Scientist: A phenylalanine flanked by two arginines stands out at this site on the target, a YxcD family protein from Alicyclobacillus.

The target sequence is: MFGRNRRDFELSEPDIADACCDFIANRLGCMPQDVLVQLTFSDEDGFGAEITVRGIREKPMQQLDLIDAIQEYVADRDRFRGGDSGVTHVELQFAEHRGVYAIVQFL

The starting nanobody is: QVQLVESGGGLVQAGGSLRLSCAASGRTDGIKLMGWFRQAPGKEREFVAVVGWFSGITDYAHSVKGRFTISRDNAKNTVYLQMNSLKPEDTAVYYCAVLGYGPDGEYYLYWGQGTQVTVSS

Backbone model:
Amino acid sequence: MFGRNRRDFELSEPDIADACCDFIANRLGCMPQDVLVQLTFSDEDGFGAEITVRGIREKPMQQLDLIDAIQEYVADRDRFRGGDSGVTHVELQFAEHRGVYAIVQFL
Amino acid sequence: QVQLVESGGGLVQAGGSLRLSCAASGRTDGIKLMGWFRQAPGKEREFVAVVGWFSGITDYAHSVKGRFTISRDNAKNTVYLQMNSLKPEDTAVYYCAVLGYGPDGEYYLYWGQGTQVTVSS
């Protein structure tokens, strides 16, 4: 309905790491502060994240896991603000001086 | 279940400052976001500010950006709203709110009872 008024926005590497902490904590039944996330990118493997929970390495997140985590993170914040956003499109990006970031569009 | 205890409301002159507090207790391990809403008489409740429970990353309504600052103390499960450069249009009942998730993936959004802020000209 308000197409051009609902613009793309970006999530920084810390934002994405926070989304991943919430995502992992929710699924493992621990606190987000117990989760350490290191975002990764390579030409060979694409996007991912190394996960450590209370000093123990866990299964790494793959690109689809990152997208899911970002979508949940954004939906939670939009829902808190009184929005009814359900669907987003997420594009992961890498830049040498920025690291990993994401472009998010409400559909 | 989460319980919210708000404090810090009151009467203040325009241009003044006020600090609200909200302490969460009970089952807090599912909380993802804490923040503030407000409702002026005859108006709908509106979003004011939110902070991520873990990250500390904040967001604000446009009308308060630059004047209000939300912060948290993780050890006390408490969020604060520092309100500076207050205007009469900031007069409202301010509600603390939490968004969290239960084990079944169902979200909850819970409000406190509110604290009155009155800004006189």

How do they meet?

Colleague: That residue, target Phe80, is surrounded by the binder's Leu33, Phe37, Phe47, Val50, Ala97, Leu99 and Leu109, numbered sequentially rather than by an antibody scheme. All structures and binding effects here are computational predictions, not measurements.

Scientist: What does the binder gain or lose with Asp29Glu/Tyr101Phe/Tyr107Arg?

Colleague: Asp29 grazes target Met31, Tyr101 hydrogen-bonds to target Asp76 and Arg79, and Tyr107 rests against Arg79. Predicted binding is stronger, making this candidate the current lead. The pose shifts: Glu29 makes a backbone hydrogen bond with target Gln33, Phe101 meets target Asp22 and Pro32, and Arg107 forms salt bridges with target Glu72 and Asp76. Binder Lys32 also pairs with target Asp18 and Asp22. Charge matching plausibly helps, though no swap is isolated.

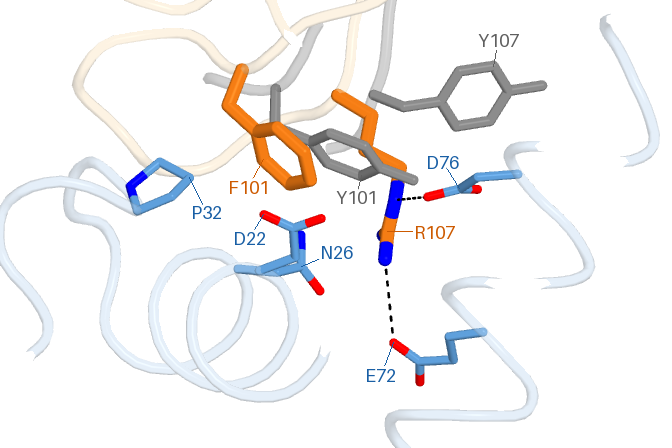
Tyr101Phe/Tyr107Arg near target Asp22, Pro32, Glu72 and Asp76, with old side chains gray, new ones orange and target residues blue. Here and below, any dashes link polar atoms that lie close in one sampled model; the text follows the consensus of the predictions, so the two can differ.

Scientist: And Leu33Pro, in CDR1?

Colleague: Leu33 lies against target Arg77 and Phe80. The swap is predicted to destabilize the complex severely, and no reliable pose emerges. Proline lacks a backbone amide hydrogen and may distort this segment.

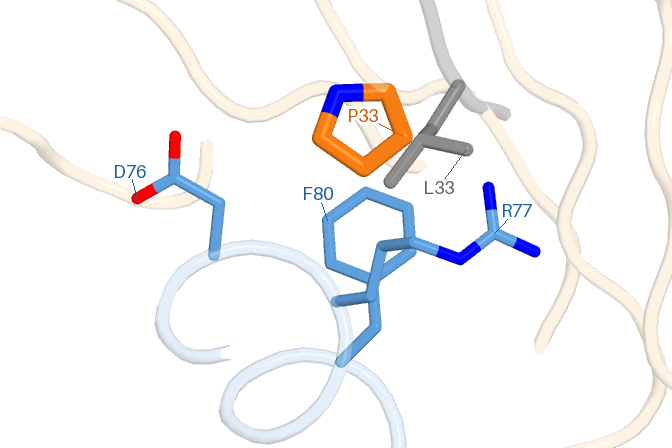
Leu33Pro beside target Asp76, Arg77 and Phe80.

Scientist: What about Lys32His/Leu33Val/Asp59Trp?

Colleague: Besides Leu33's packing, this involves salt bridges from Lys32 to target Asp18 and Asp22, and from Asp59 to target Arg81. Predicted affinity is far lower, with no dependable placement of the binder. Removing both charges is a likely cause, although the shorter valine could contribute.

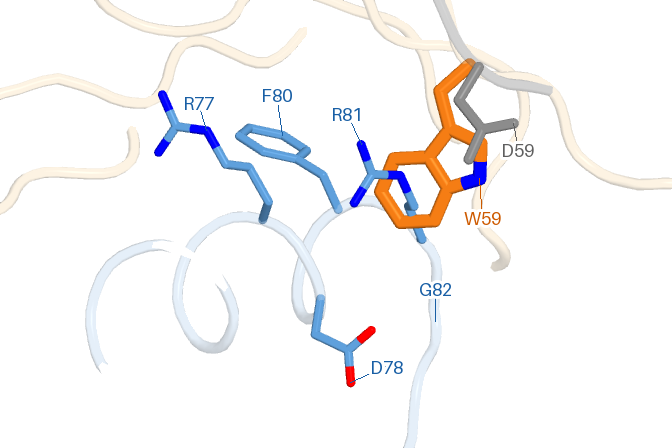
Asp59Trp near target Arg77, Phe80 and Arg81, overlaid on the earlier pose.

Scientist: How does Leu99Ser/Leu109Lys fare?

Colleague: Both CDR3 leucines touch target Phe80. The modelled interaction gets much stronger, and this becomes the current lead. Both replacements still contact Phe80, and Lys109 adds a hydrogen bond to its backbone. Lysine may suit this spot by combining a greasy stem with a polar tip, but the swaps share the credit.

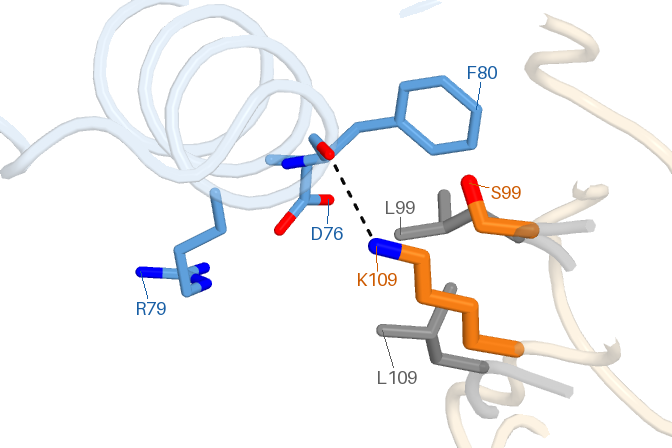
Leu99Ser/Leu109Lys around target Asp76, Arg79 and Phe80.

Scientist: What happens with Ile57Tyr/Phe101Tyr?

Colleague: Ile57, in CDR2, makes a backbone hydrogen bond with target Arg77, while Phe101 leans on target Asp22 and Pro32. Predicted binding is essentially unchanged, so the current lead stays. Tyr57 packs against Arg77 instead, and Tyr101 keeps its partners while hydrogen-bonding to target Asp76. Gains and losses may cancel.

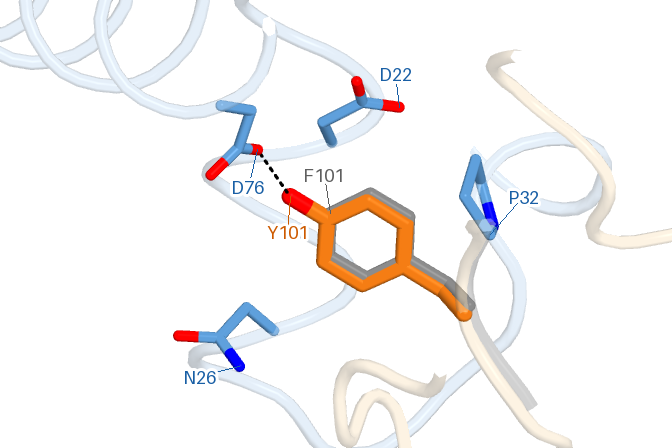
Phe101Tyr among target Asp22, Asn26, Pro32 and Asp76.

Scientist: And Leu33Phe/Gly105Asn?

Colleague: Leu33 contacts target Arg77 and Phe80, and the backbone of Gly105, in CDR3, hydrogen-bonds to target Asn26 and Cys30. Predicted binding is far weaker. Phe33 additionally reaches target Tyr73 and Asp76, but Asn105 has no stable partner, and binder Lys32 loses target Asp18. The lost bonds probably outweigh the added packing.

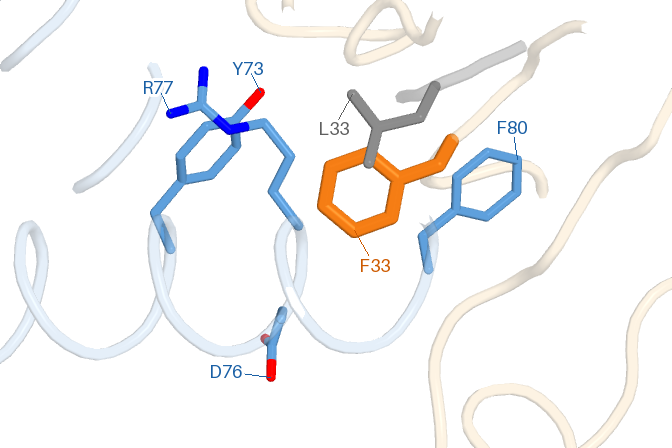
Leu33Phe with target Tyr73, Asp76, Arg77 and Phe80.

Scientist: What does Ala97Asp do?

Colleague: Ala97 sits against target Phe80 at the base of CDR3. The modelled interaction gets much weaker. Aspartate still touches Phe80, but binder Lys109 loses its hydrogen bond there. Burying a negative charge beside an aromatic ring is probably costly.

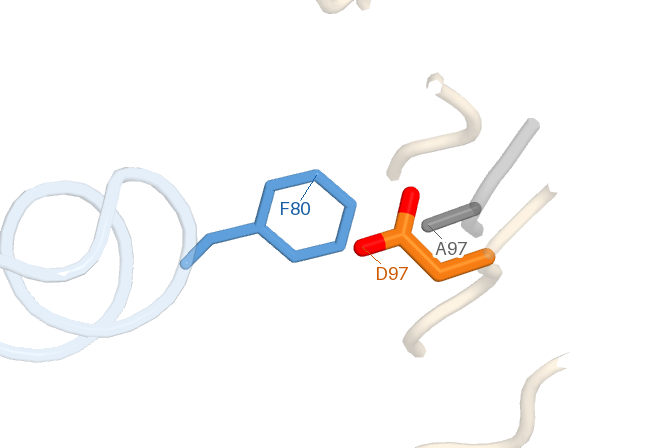
Ala97Asp next to target Phe80.

Scientist: How about Ile57Trp?

Colleague: Ile57 has that backbone bond with target Arg77. Predicted affinity is higher, and this candidate becomes the current lead. Trp57 lies against Arg77, with no other contacts changing. A broad aromatic ring likely suits arginine's long, positively charged side chain.

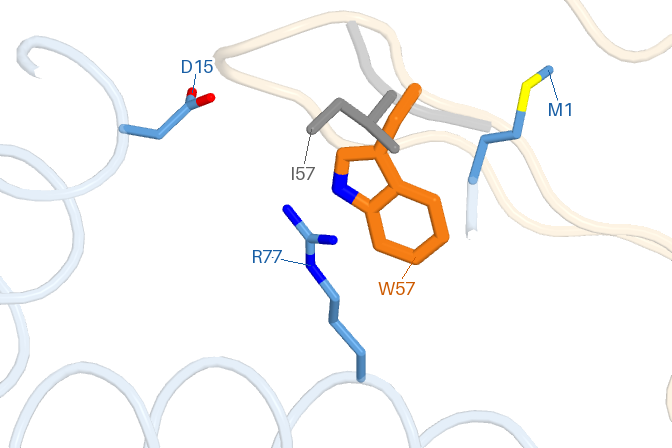
Ile57Trp near target Met1, Asp15 and Arg77.

Scientist: And Gly105Asp?

Colleague: Gly105 holds target Asn26 and Cys30 through its backbone. This swap is predicted to destabilize the complex greatly. Asp105 only brushes Asn26, and both hydrogen bonds disappear. The close approach may require glycine's small size or backbone flexibility.

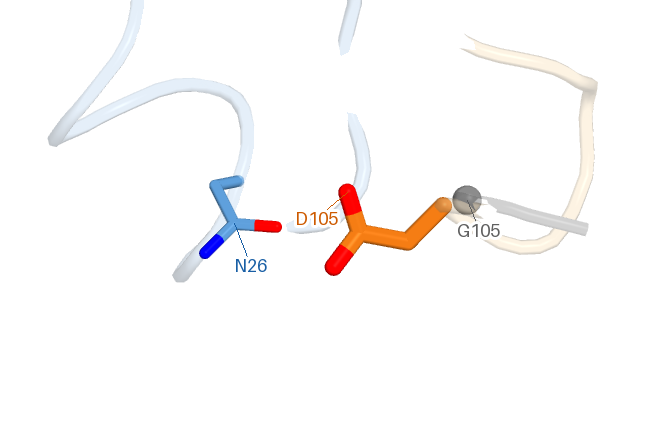
Gly105Asp beside target Asn26, with the old binder overlaid on the new pose.

Scientist: What comes of Glu29Tyr/Thr58Leu?

Colleague: Glu29 touches target Met31 and Gln33, while Thr58 has no consistent partner. Predicted binding is weaker. Tyr29 keeps only Met31, Leu58 makes no lasting contact, and binder Phe54 loses target Pro14 and Asp18. Thinner packing may explain it, with either swap responsible.

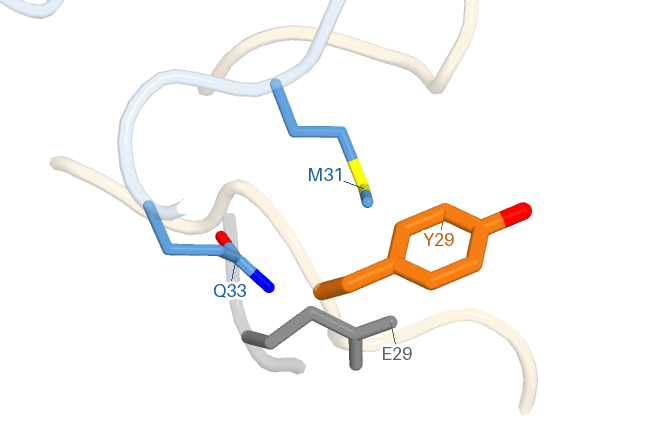
Glu29Tyr alongside target Met31 and Gln33.

Scientist: What about Phe101Tyr alone?

Colleague: Phe101 still rests on target Asp22 and Pro32. Predicted affinity is much lower. Tyr101 retains both contacts, but lacks the bond to target Asp76 seen alongside Ile57Tyr. An unpaired hydroxyl could be costly, or Tyr57 may compensate in the earlier candidate; the contacts do not settle it.

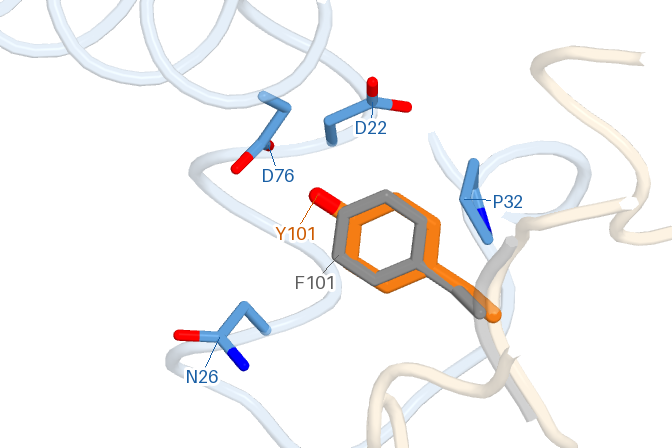
Phe101Tyr with target Asp22, Asn26, Pro32 and Asp76.

Scientist: And Gly102Asn/Gly105Tyr/Lys109Leu?

Colleague: Gly102 skims target Cys30 and Met31, Gly105 bonds to target Asn26 and Cys30, and Lys109 bonds to target Phe80. The modelled interaction gets far weaker. Asn102 only grazes Met31. Tyr105 bonds to target Gly29 and lies along that loop, but glycine's bonds vanish, and Leu109 keeps only packing. The new contacts apparently cannot replace the original hydrogen bonds.

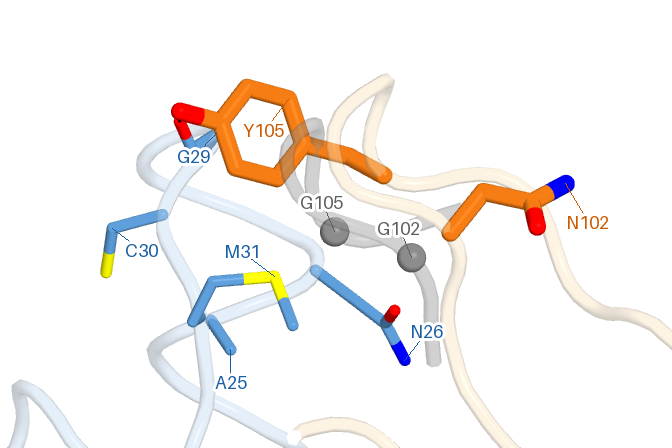
Gly102Asn/Gly105Tyr near target Asn26, Gly29, Cys30 and Met31.

Scientist: How does Gly30Glu/Phe101Leu/Pro103Gly compare?

Colleague: Gly30 brushes target Met31, Pro103 presses against it, and Phe101 covers target Asp22 and Pro32. Predicted binding is much weaker. The pose shifts, Glu30 hardly reaches Met31, and neither Leu101 nor Gly103 holds a contact. Losing both rings may leave CDR3 floppier and poorly fitted.

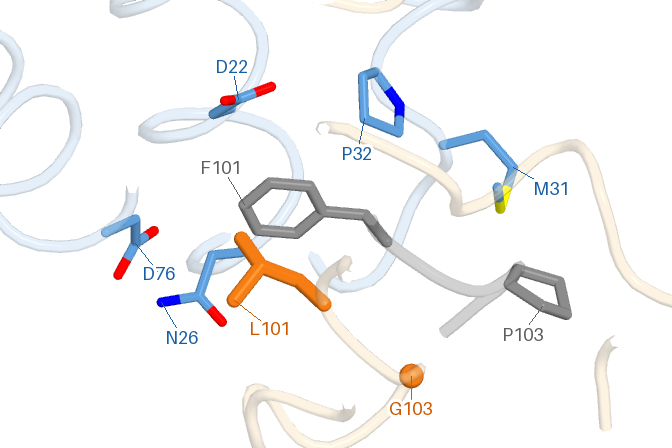
Phe101Leu/Pro103Gly near target Asp22, Met31 and Pro32.

Scientist: What follows from Trp57Glu/Gly105Tyr?

Colleague: Trp57 lies on target Arg77, and Gly105 bonds to target Asn26 and Cys30. The pair is predicted to destabilize the complex sharply, leaving no trustworthy pose. Glutamate could in principle pair with arginine, but losing the ring and the glycine together probably costs more.

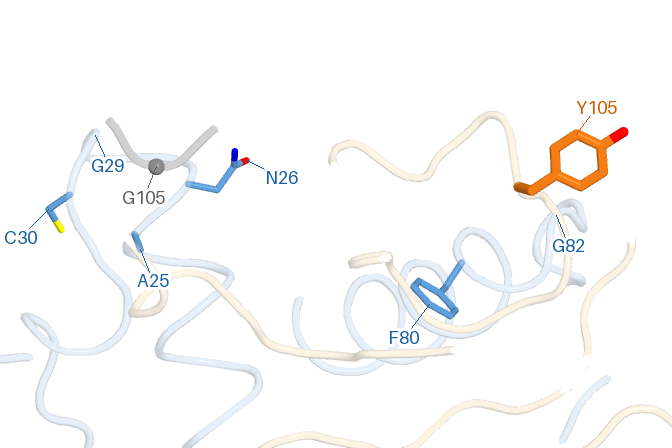
Gly105Tyr near target Asn26, Gly29 and Cys30, overlaid on the earlier pose.

Scientist: And Phe54Asn/Phe101Trp/Pro103Ser?

Colleague: Phe54 touches target Pro14 and Asp18, Phe101 target Asp22 and Pro32, and Pro103 target Met31. Predicted affinity is far lower. Asn54 hydrogen-bonds to Asp18, and Trp101 spreads onto target Ala25, Asn26 and Met31. However, Ser103 scarcely meets Met31, and binder Lys32 loses its packing against Asp22 and Pro32. Crowding by tryptophan is one possible cause.

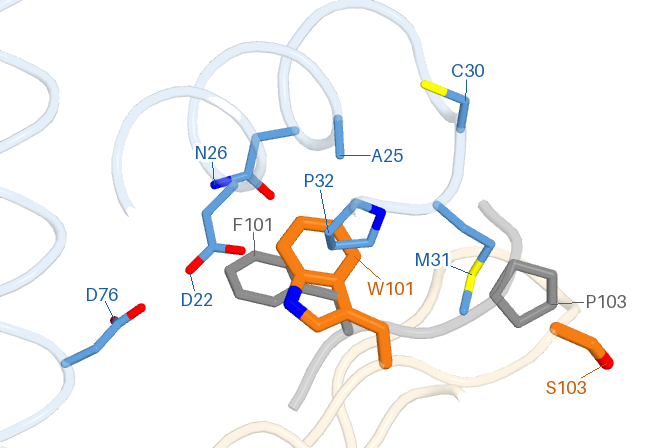
Phe101Trp/Pro103Ser among target Asp22, Ala25, Asn26, Met31 and Pro32.

Scientist: What about Leu33Phe/Ser99Val?

Colleague: Both existing residues border target Phe80. The modelled interaction gets much weaker. Both replacements keep that contact, and Phe33 adds target Asp76, but binder Phe37 loses target Arg81 and binder Phe54 loses both its partners. Extra bulk around Phe80 may pry other contacts apart.

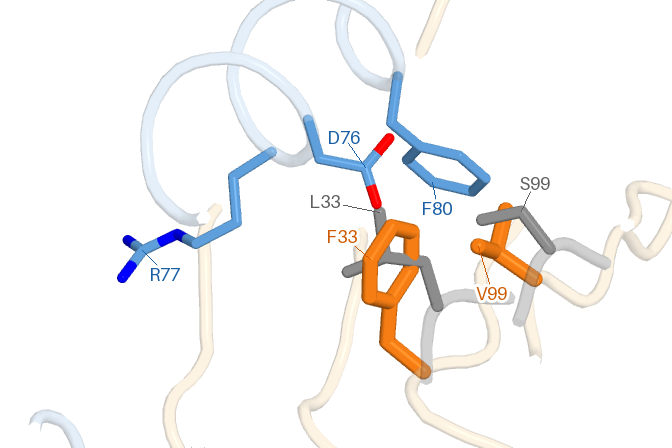
Leu33Phe/Ser99Val around target Asp76, Arg77 and Phe80.

Scientist: How does Gly30Glu/Lys32Arg do?

Colleague: Gly30 grazes target Met31, while Lys32 pairs with target Asp18 and Asp22 and touches target Pro32. Predicted binding is far weaker. Glu30 settles against Met31 and Arg32 keeps both salt bridges, though binder Phe54 again loses its partners. Charge alone seems insufficient, but the contacts cannot single out either swap.

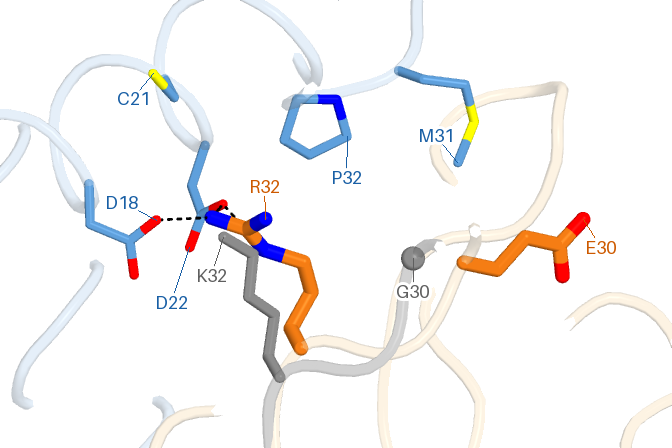
Gly30Glu/Lys32Arg near target Asp18, Asp22, Met31 and Pro32.

Scientist: Which candidate is best overall?

Colleague: The one carrying Asp29Glu/Ile57Trp/Leu99Ser/Tyr101Phe/Tyr107Arg/Leu109Lys. Its predicted binding is far stronger than the starting nanobody's, and its interface is confidently modelled.

Its sequence is: QVQLVESGGGLVQAGGSLRLSCAASGRTEGIKLMGWFRQAPGKEREFVAVVGWFSGWTDYAHSVKGRFTISRDNAKNTVYLQMNSLKPEDTAVYYCAVSGFGPDGERYKYWGQGTQVTVSS

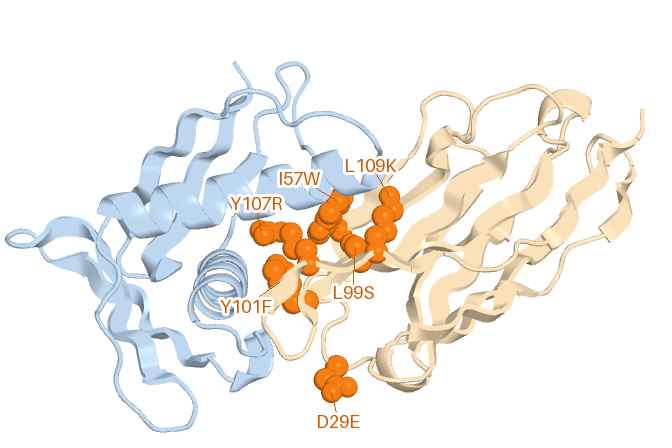
The final complex, with the target pale blue, the binder pale orange and side chains that differ from the start as orange spheres.

Scientist: So what does this target want from a binder?

Colleague: The predictions favor a snug pocket for target Phe80, lined by binder Leu33, Phe37 and Val50, the small Ala97 and Ser99, and Lys109 reaching its backbone. They favor complementary charges around it: binder Lys32 for target Asp18 and Asp22, binder Arg107 for target Glu72 and Asp76, and binder Asp59 for target Arg81. The binder's rings supply further packing, with Trp57 on target Arg77, Phe54 on target Pro14, Phe101 on target Pro32 and Pro103 on target Met31. Binder Gly105 lets the backbone bond to target Asn26 and Cys30.

Many of these preferences rest on combined swaps. The clearest things to avoid in the binder are proline at 33, an acid at 97, a side chain at 105 and, alongside Trp57, tyrosine at 101. Extra bulk around target Phe80 also looks unfavorable: the predictions generally prefer preserving the fit and its hydrogen bonds to simply touching more of the target.